The target was replication factor A protein 3 from Microbotryomycetes, possibly a single domain of it: MERPTPRVNSVGLSQMGAGKVVRVVGKVISLDGDYAVLELSDGGQVRVKLSRSANLADTYVEVIGKIDGEGSMSELSSCNMGASIDMPLLEKVTELWAQYPNIFPSENE

The starting binder was a nanobody: QVQLVESGGGLVQPGRSLRLSCAASGYNFSFLNMAWYRQAPGKQRELVASITSSGKTDYADSVKGRFTISRDNGKNTVYLQMNSLKPEDTAVYYCNVNPSRYWGQGTQVTVSS

Backbone model:
């Protein structure tokens, strides 16, 4: 049975340990060549250390990465998600993922 | 379950100071935006101060210059330093993980001579 990488918001990040692999969707609020800061669906933020292959160009992006533990994660892969996302809907989906682990199992289980 | 626990409230005279604390187990505060709200009897809950995970602060106009929000991520604690207290600051003060719906039980601040 395949277990998808869990999609988390900032509360989810705050409750997971370093070394865990997660998926986030967020609005790019700053972009330096080495780092991006994303605003997540619950309004919290994460600093993402970008790989050399990252090409973040859109307002909204998805990042799969490993939690580093100090407000940051390291990007393993990313994709551009366009100019707008329904973040309230995404937050509801993210809450359901966290509340029903027997329906939405994670690889960290 | 994640719980937020406020402390530091009390009865004080006008012009005095209090320092409120908010602690939580099960959170890594380095990822979180935090805020203080207050609610006086018969009034709506209002935002008092907020602090982002990067340390950017914002304040309600009624408390600017008197209150200071701060955070200590090593202790997973957020503080509200309240100086020059006035009777209109009387309220229950709540810590919140902004914008989530997680709230503490609140701590009462009463400013009265």
């Amino acid at each position: 049975m395949e277990r998808p990488t869990p999609r988390v918001n900032s509360v989810g990040l705050s409750q997971m340990g370093a070394g865990k692999v997660v998926r986030v969707v967020g609005k790019v609020i700053s972009l330096d060549g080495d780092y991006a800061v994303l605003e997540l669906s619950d309004g919290g933020q994460v600093r993402v250390k970008l790989s050399r292959s990252a090409n973040l160009a859109d307002t909204y992006v998805e990042v799969i990465g490993k939690i580093d533990g100090e407000g940051s994660m390291s990007e393993l892969s990313s994709c551009n998600m366009g100019a707008s996302i329904d973040m309230p809907l995404l937050e509801k989906v993210t809450e359901l993922w966290a509340q029903y682990p027997n329906i939405f199992p994670s690889e960290n289980e | 379950q994640v719980q937020l626990v406020e402390s530091g409230g009390g009865l004080v005279q006008p012009g005095r100071s209090l320092r409120l604390s908010c602690a939580a187990s099960g959170y890594n505060f380095s990822f979180l935006n935090m805020a203080w709200y207050r609610q006086a009897p018969g009034k709506q809950r209002e935002l008092v101060a907020s602090i982002t995970s990067s340390g950017k602060t914002d304040y309600a106009d009624s408390v600017k210059g008197r209150f200071t929000i701060s955070r200590d991520n090593g202790k997973n604690t957020v503080y509200l330093q309240m100086n020059s207290l006035k009777p209109e600051d009387t309220a229950v003060y709540y810590c919140n993980v902004n914008p989530s719906r997680y709230w503490g039980q609140g701590t009462q601040v009463t400013v009265s001579s």

The target site comprised helical residues between Ser10 and Gln15, strand residues Val37, Gly43 to Arg47, Ile67 and Ser72, and a loop from Asp68 to Gly71. Numbering is sequential along each chain, with no antibody scheme, and all mutations were in the binder. Every structure, gain, loss and neutral result was a computational estimate, not a measurement.

The first candidate, p.Ser30Lys/p.Leu32Ile/p.Pro99Arg, had weaker predicted binding than the start. It added positive charge to CDR1 and CDR3, but neither design could be placed reliably on the target, so contacts offered no explanation. The start remained the working design.

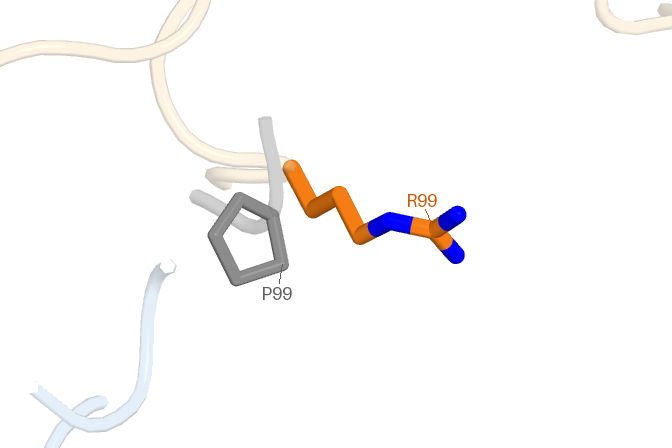
The p.Pro99Arg site, with the old binder laid onto the new pose and no target residue near enough to draw (close-ups show old side chains gray, new ones orange and target residues blue). These views use one predicted model apiece and draw its polar contacts as dashes; a bond that most other predictions lack is treated as absent in the text.

With p.Phe31Tyr/p.Ser54Gln, predicted binding became far stronger, and this became the working design. A defined pose emerged, with Tyr31 in CDR1 nestled among target Leu13, Ser14, Val46, Ile67, Gly69, Gly71 and Ser72. It hydrogen-bonded to target Asp68 and the backbone from Asp68 to Ser72. Gln54 in CDR2 lay against target Val37 and Gln45 and hydrogen-bonded to Arg47. Tyrosine's added hydroxyl plausibly suited a greasy pocket edged with polar backbone, though either mutation could have contributed.

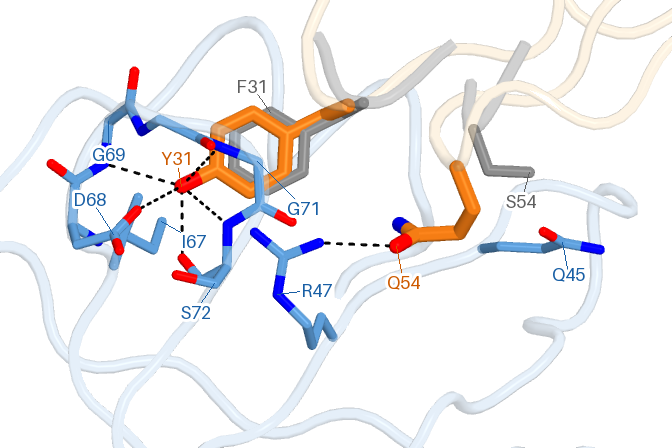
Mutations p.Phe31Tyr/p.Ser54Gln with target Gln45, Arg47 and Ile67 to Ser72.

Next, p.Tyr31Phe/p.Asn98Glu made predicted binding far weaker, and the pose became uncertain. Phenylalanine lacked the hydroxyl, while glutamate put a negative charge where the binder's Asn98 had grazed target Asp42. Lost hydrogen bonds and charge repulsion were both possible causes.

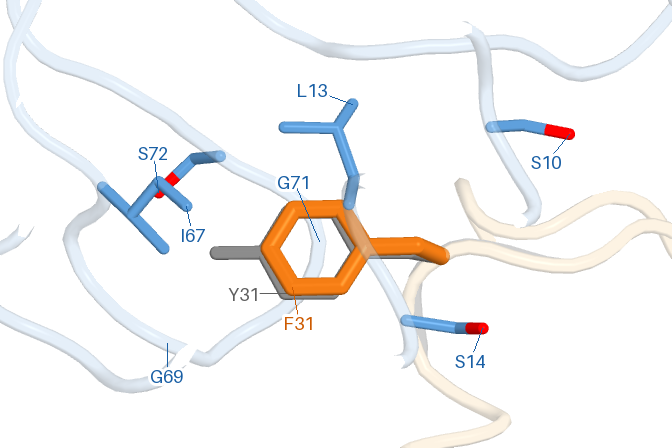
Mutation p.Tyr31Phe amid target Leu13, Ile67, Gly69 and Ser72.

The candidate p.Tyr27Leu/p.Pro99Lys gave stronger predicted binding, and both mutations were carried forward. In CDR1, Tyr27 had rested against target Val11 and Gln15, whereas the smaller leucine kept only Gln15. Neither residue at CDR3 position 99 engaged the target consistently, so the contacts did not explain the gain.

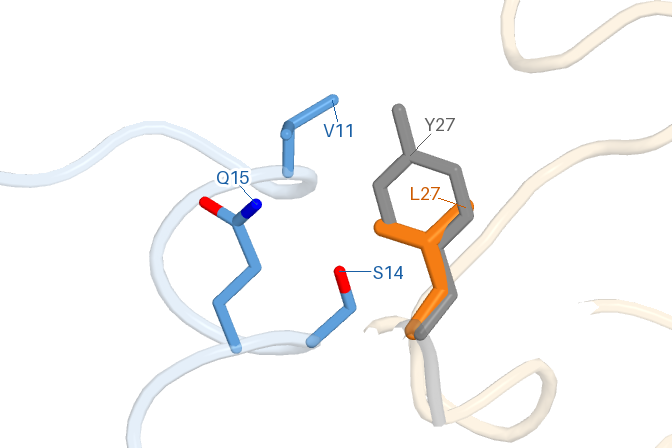
Mutation p.Tyr27Leu beside target Val11, Ser14 and Gln15.

For p.Gly26His/p.Arg101Ser, predicted binding was weaker. Histidine, like glycine, only brushed target Ser14 and Gln15, while serine gave up the CDR3 arginine's salt bridge to target Glu95. The binder's Tyr31 also lost hydrogen bonds to target Asp68 and the Glu70 and Gly71 backbone, suggesting an indirect disturbance of the pocket.

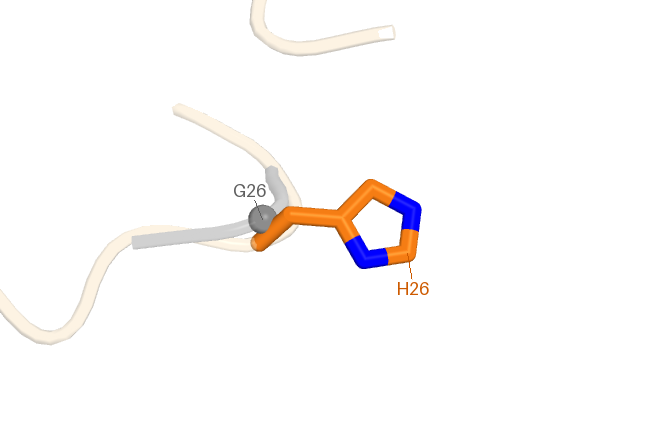
Mutation p.Gly26His, with no target residue within drawing range.

Introducing p.Leu32Gln/p.Thr52Ser left predicted binding much weaker, with no dependable pose. Leu32 in CDR1 had covered target Ser10, Val11 and Ser14, and Thr52 in CDR2 had leaned on target Gln45. A polar amide at one position and a missing methyl at the other probably eroded this packing.

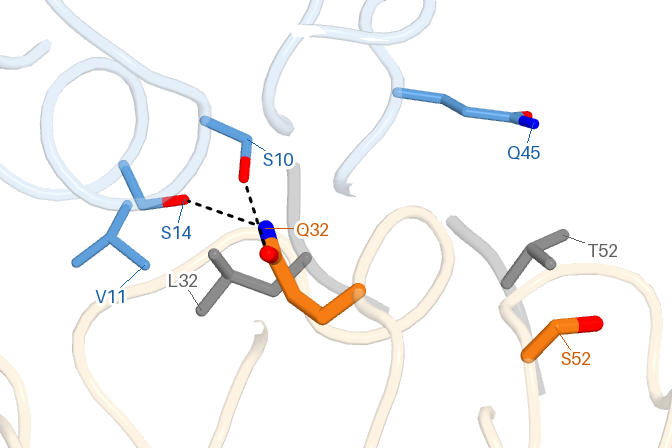
Mutations p.Leu32Gln/p.Thr52Ser with target Ser10, Val11, Ser14 and Gln45.

The pair p.Asn28His/p.Asn98His produced far weaker predicted binding. The binder's His28 kept asparagine's packing and backbone-to-backbone hydrogen bond with target Ser14, but lost the bond to target Gly69's backbone. In CDR3, His98 gave up a hydrogen bond to target Ser10 and merely skimmed Asp42. The binder's Tyr31 again shed bonds to target Asp68, Glu70 and Gly71. The bulkier rings may have failed to reproduce asparagine's bonding geometry.

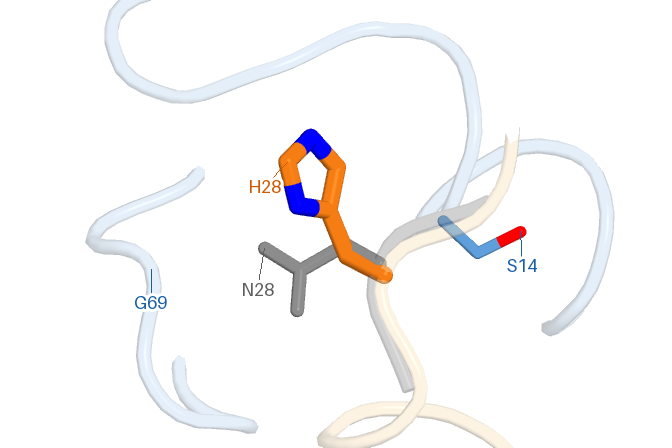
Mutation p.Asn28His near target Ser14 and Gly69.

When p.Tyr31Phe/p.Asn33His was tried, predicted binding was much weaker. Phenylalanine still occupied the pocket but made none of tyrosine's hydrogen bonds, and histidine lost the bond from CDR1 Asn33 to target Gly43's backbone. The binder's Gln54 also came away from target Val37 and Gln45, and its Asn98 from target Ser10. Filling the pocket was apparently not enough.

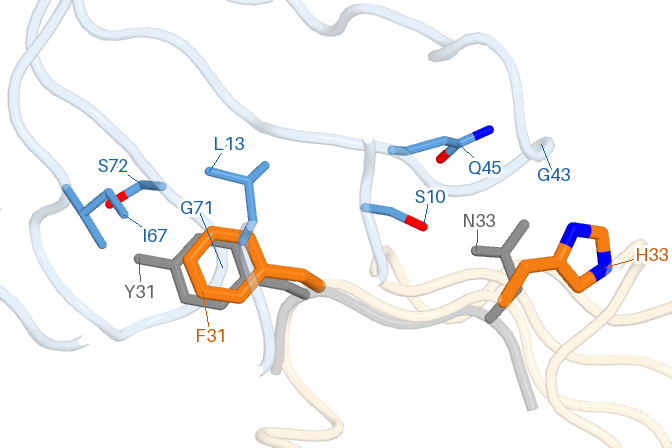
Mutations p.Tyr31Phe/p.Asn33His with target Leu13, Gly43, Ile67 and Ser72.

Combining p.Gly26His/p.Ser30Ala/p.Arg101Ser left predicted binding about the same, and the working design stood. The binder's His26 stayed marginal, and Ala30 met target Glu70 as serine had. The salt bridge to target Glu95 disappeared again, but this time the binder's Tyr31 kept its hydrogen bonds. Alanine thus seemed to offset the earlier cost of the other two mutations.

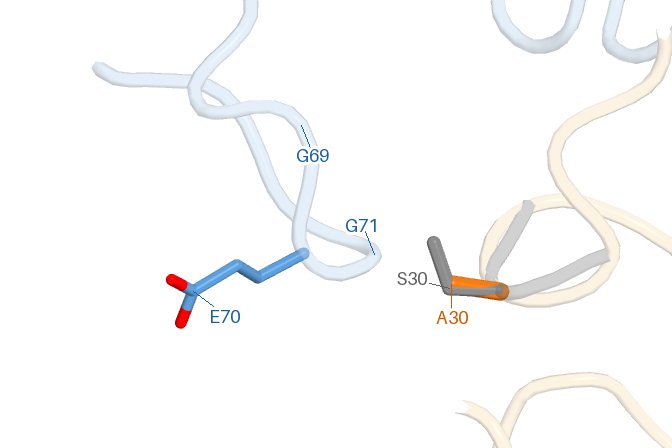
Mutation p.Ser30Ala beside target Gly69, Glu70 and Gly71.

With p.Tyr31Phe/p.Leu32Val, predicted binding turned far weaker. Phenylalanine retained all of tyrosine's packing partners without its hydrogen bonds, and the shorter valine reached target Val11 but no longer Ser10 or Ser14. The binder's Gly26 gained a backbone hydrogen bond to target Gln15, but its Leu27 left that residue and its Asn28 lost the bond to target Gly69. CDR1 appeared less well seated overall.

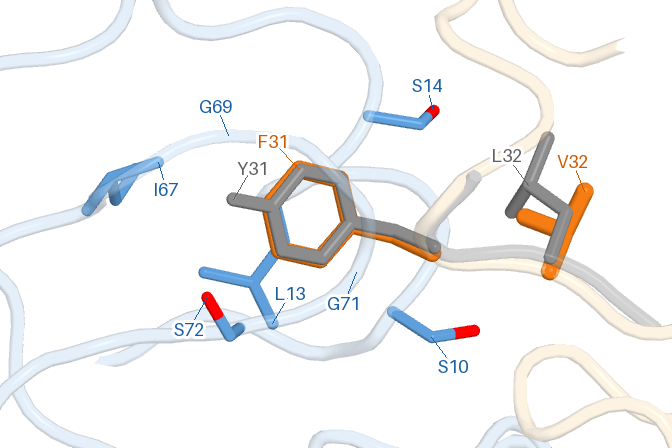
Mutations p.Tyr31Phe/p.Leu32Val among target Ser10, Leu13, Ser14 and Ile67.

The candidate p.Gly26His/p.Ser30Ala showed essentially unchanged predicted binding and was not adopted. Histidine still grazed target Ser14 and Gln15, and alanine still lay against target Glu70. Since the outcome was similar with or without the binder's Arg101, its salt bridge looked dispensable in this background.

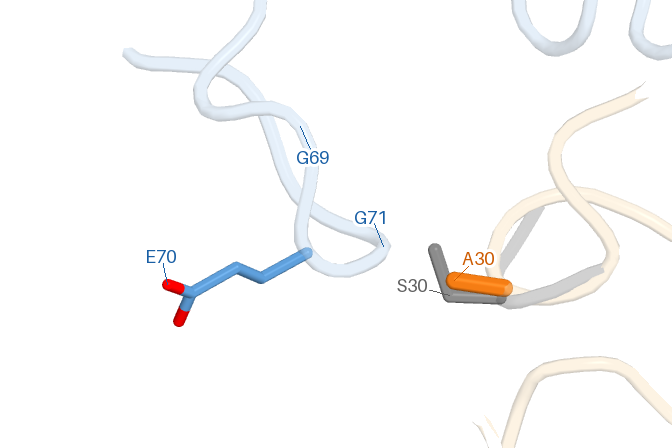
Mutation p.Ser30Ala with the target loop from Gly69 to Gly71.

After p.Ser30Thr/p.Asn98Gly/p.Arg101Lys, predicted binding held roughly level, so the working design stayed. Threonine kept the contact with target Glu70 and added a hydrogen bond to Gly71's backbone, while CDR3 lost its links to target Ser10 and Glu95. Either these effects cancelled or none mattered much.

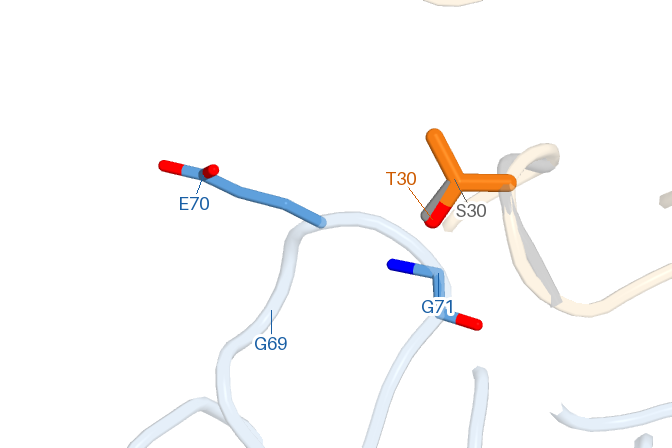
Mutation p.Ser30Thr next to target Gly69, Glu70 and Gly71.

For p.Tyr31Lys/p.Asn33Pro, predicted binding came out far weaker, and no reliable pose remained. Lysine offered a flexible, charged chain to a pocket that had held an aromatic ring. Proline removed the amide at the position that had bonded to target Gly43, and may also have distorted CDR1.

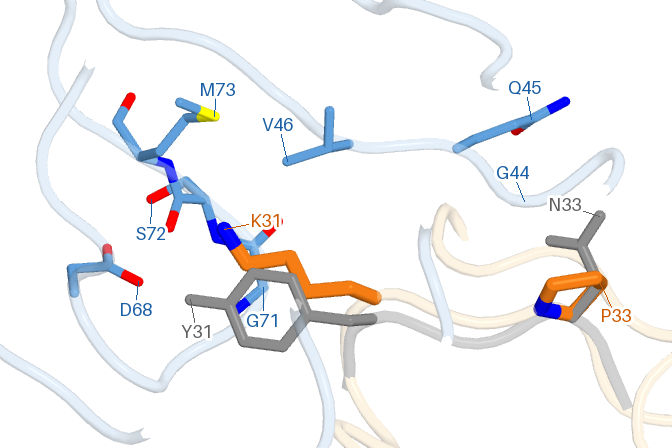
Mutations p.Tyr31Lys/p.Asn33Pro laid onto the working design's pose, with target Gly44, Val46, Asp68 and Ser72.

The combination p.Asn28Leu/p.Tyr31Arg/p.Tyr102Trp gave much weaker predicted binding and an unresolved pose. Leucine could not offer asparagine's side-chain hydrogen bonding, and arginine was probably ill suited to target Leu13, Val46 and Ile67, despite the acidic Asp68 nearby. Tyr102 in CDR3 had only brushed target Val11, leaving tryptophan's role unclear.

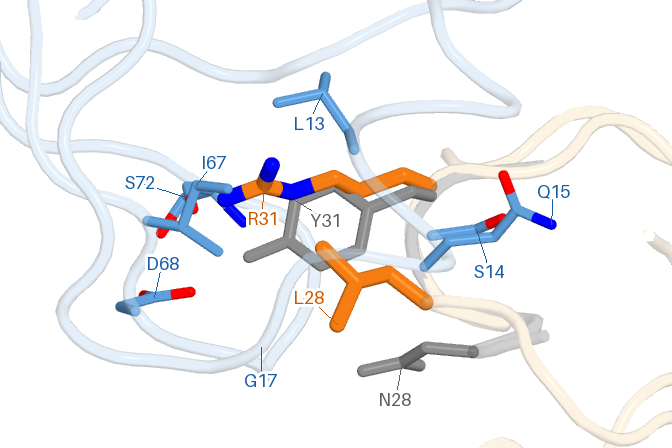
Mutations p.Asn28Leu/p.Tyr31Arg overlaid on the working design's pose, with target Leu13, Ser14, Ile67 and Asp68.

With p.Gly26His/p.Phe29Ile/p.Ser30Ala, predicted binding was stronger, and all three mutations entered the working design. The binder's His26 grazed target Gln15, its Ala30 stayed against target Glu70, and its Asn98 lost the hydrogen bond to target Ser10. Because p.Gly26His/p.Ser30Ala had been neutral, the comparison pointed to isoleucine. Neither residue at position 29 made lasting target contact, so an effect on the shape of CDR1 was only an inference.

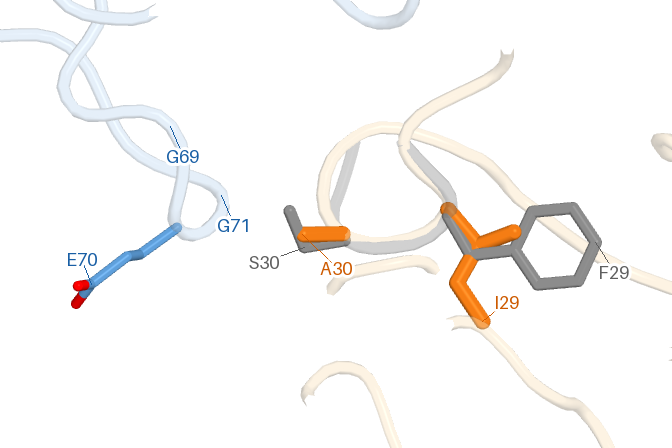
Mutations p.Phe29Ile/p.Ser30Ala with target Gly69, Glu70 and Gly71.

Adding p.Leu27Val/p.Asn33Phe/p.Gln54Lys made predicted binding far weaker, and the binder could not be placed with confidence. The replaced leucine had touched target Gln15, the asparagine had bonded to Gly43's backbone, and the glutamine had lain across Val37 and Gln45. Shorter reach, a bulky ring or a new charge could each have disrupted the fit.

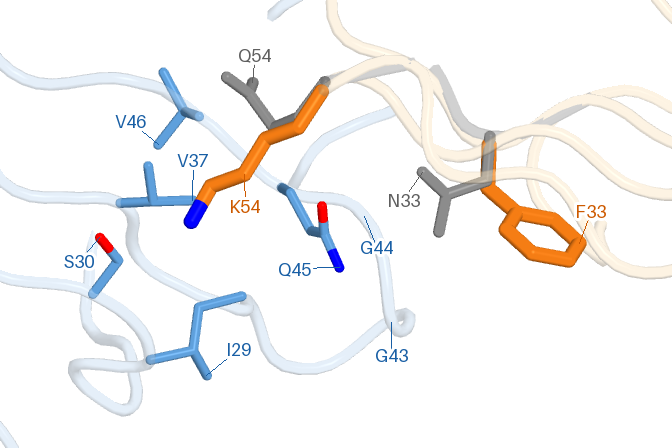
Mutations p.Asn33Phe/p.Gln54Lys laid onto the working design's pose, with target Val37 and Gly43 to Val46.

The candidate p.Tyr31Gln/p.Leu32Ile had much weaker predicted binding and no settled pose. Glutamine could form hydrogen bonds but lacked the ring that had filled the pocket. Isoleucine, branching nearer the backbone than leucine, may have fitted less well over target Ser10, Val11 and Ser14.

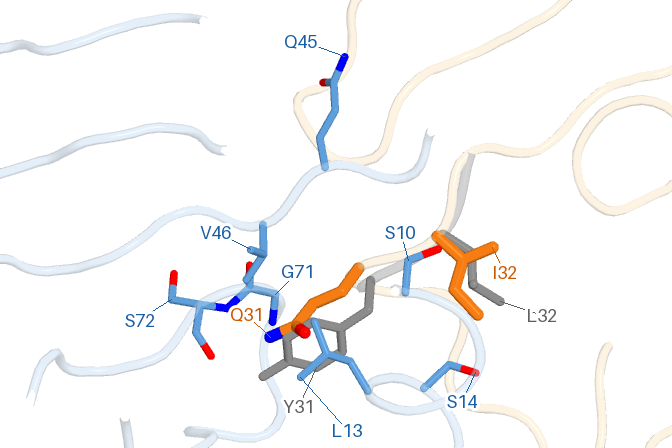
Mutations p.Tyr31Gln/p.Leu32Ile superposed on the working design's pose, with target Ser10, Leu13, Ser14 and Val46.

Following p.Asn28Tyr/p.Tyr31Gly/p.Tyr102Arg, predicted binding was far weaker, and the placement was uncertain. Glycine left no side chain for the pocket, a large ring replaced the asparagine bridging target Ser14 and Gly69, and arginine replaced a tyrosine that by then rested on target Val11. All three were plausible liabilities.

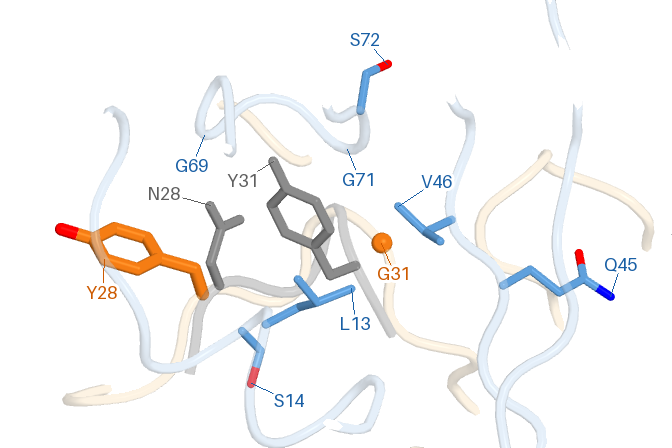
Mutations p.Asn28Tyr/p.Tyr31Gly overlaid on the working design's pose, with target Leu13, Ser14, Val46 and Gly69.

Trying p.Ala30Lys/p.Tyr31Phe/p.Gln54Ser resulted in much weaker predicted binding, without a trustworthy pose. It removed the pocket hydroxyl and shortened the side chain that had reached target Val37 and Gln45. Any attraction between the new lysine and target Glu70, which alanine had touched, apparently failed to compensate.

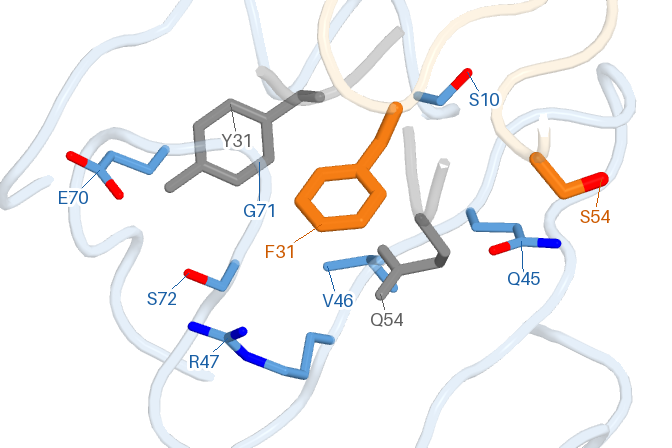
Mutations p.Tyr31Phe/p.Gln54Ser with target Gln45 to Arg47 and Glu70 to Ser72.

The best design overall carried p.Gly26His/p.Tyr27Leu/p.Phe29Ile/p.Ser30Ala/p.Phe31Tyr/p.Ser54Gln/p.Pro99Lys, with a confidently modelled interface and far stronger predicted binding than the start. Its sequence was: QVQLVESGGGLVQPGRSLRLSCAASHLNIAYLNMAWYRQAPGKQRELVASITSQGKTDYADSVKGRFTISRDNGKNTVYLQMNSLKPEDTAVYYCNVNKSRYWGQGTQVTVSS

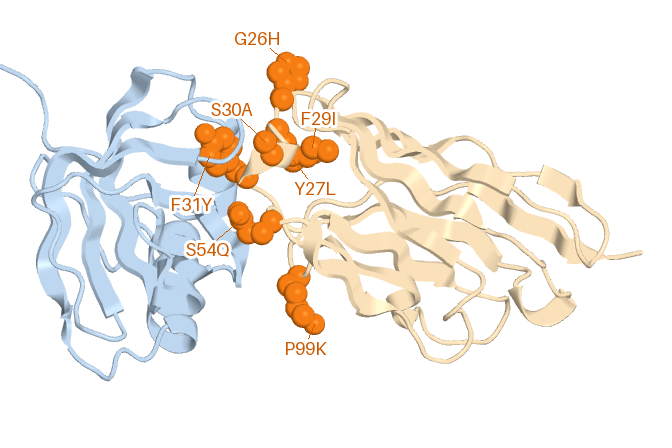
The whole final complex, with the target pale blue, the binder pale orange and side chains differing from the start as orange spheres.

The predictions favored an interface led by CDR1 and centred on Tyr31, with its ring against target Leu13, Val46 and Ile67 and hydrogen bonds into the target's Asp68 to Ser72 segment. Every candidate that replaced it fared far worse, although each carried other mutations too. Around it, the favored binder had a compact amide at Asn28 for target Ser14 and Gly69, another at Asn33 for target Gly43, and hydrophobic Leu32 on the target helix, joined there by Leu27 and Tyr102. In CDR2, uncharged polar residues suited the target strands: Thr52 and Gln54 supplied packing, and Ser53 hydrogen-bonded to target Gln45's backbone. Isoleucine was preferred to phenylalanine at binder position 29, despite making no steady contact.

Binder position 30 accepted small side chains, and the CDR3 links to target Ser10 and Glu95 appeared expendable in some combinations. The predictions argued against removing either the ring or the hydroxyl of the binder's Tyr31, and against combinations that replaced Leu32, Asn33 or Gln54 or put bulkier residues in place of Asn28.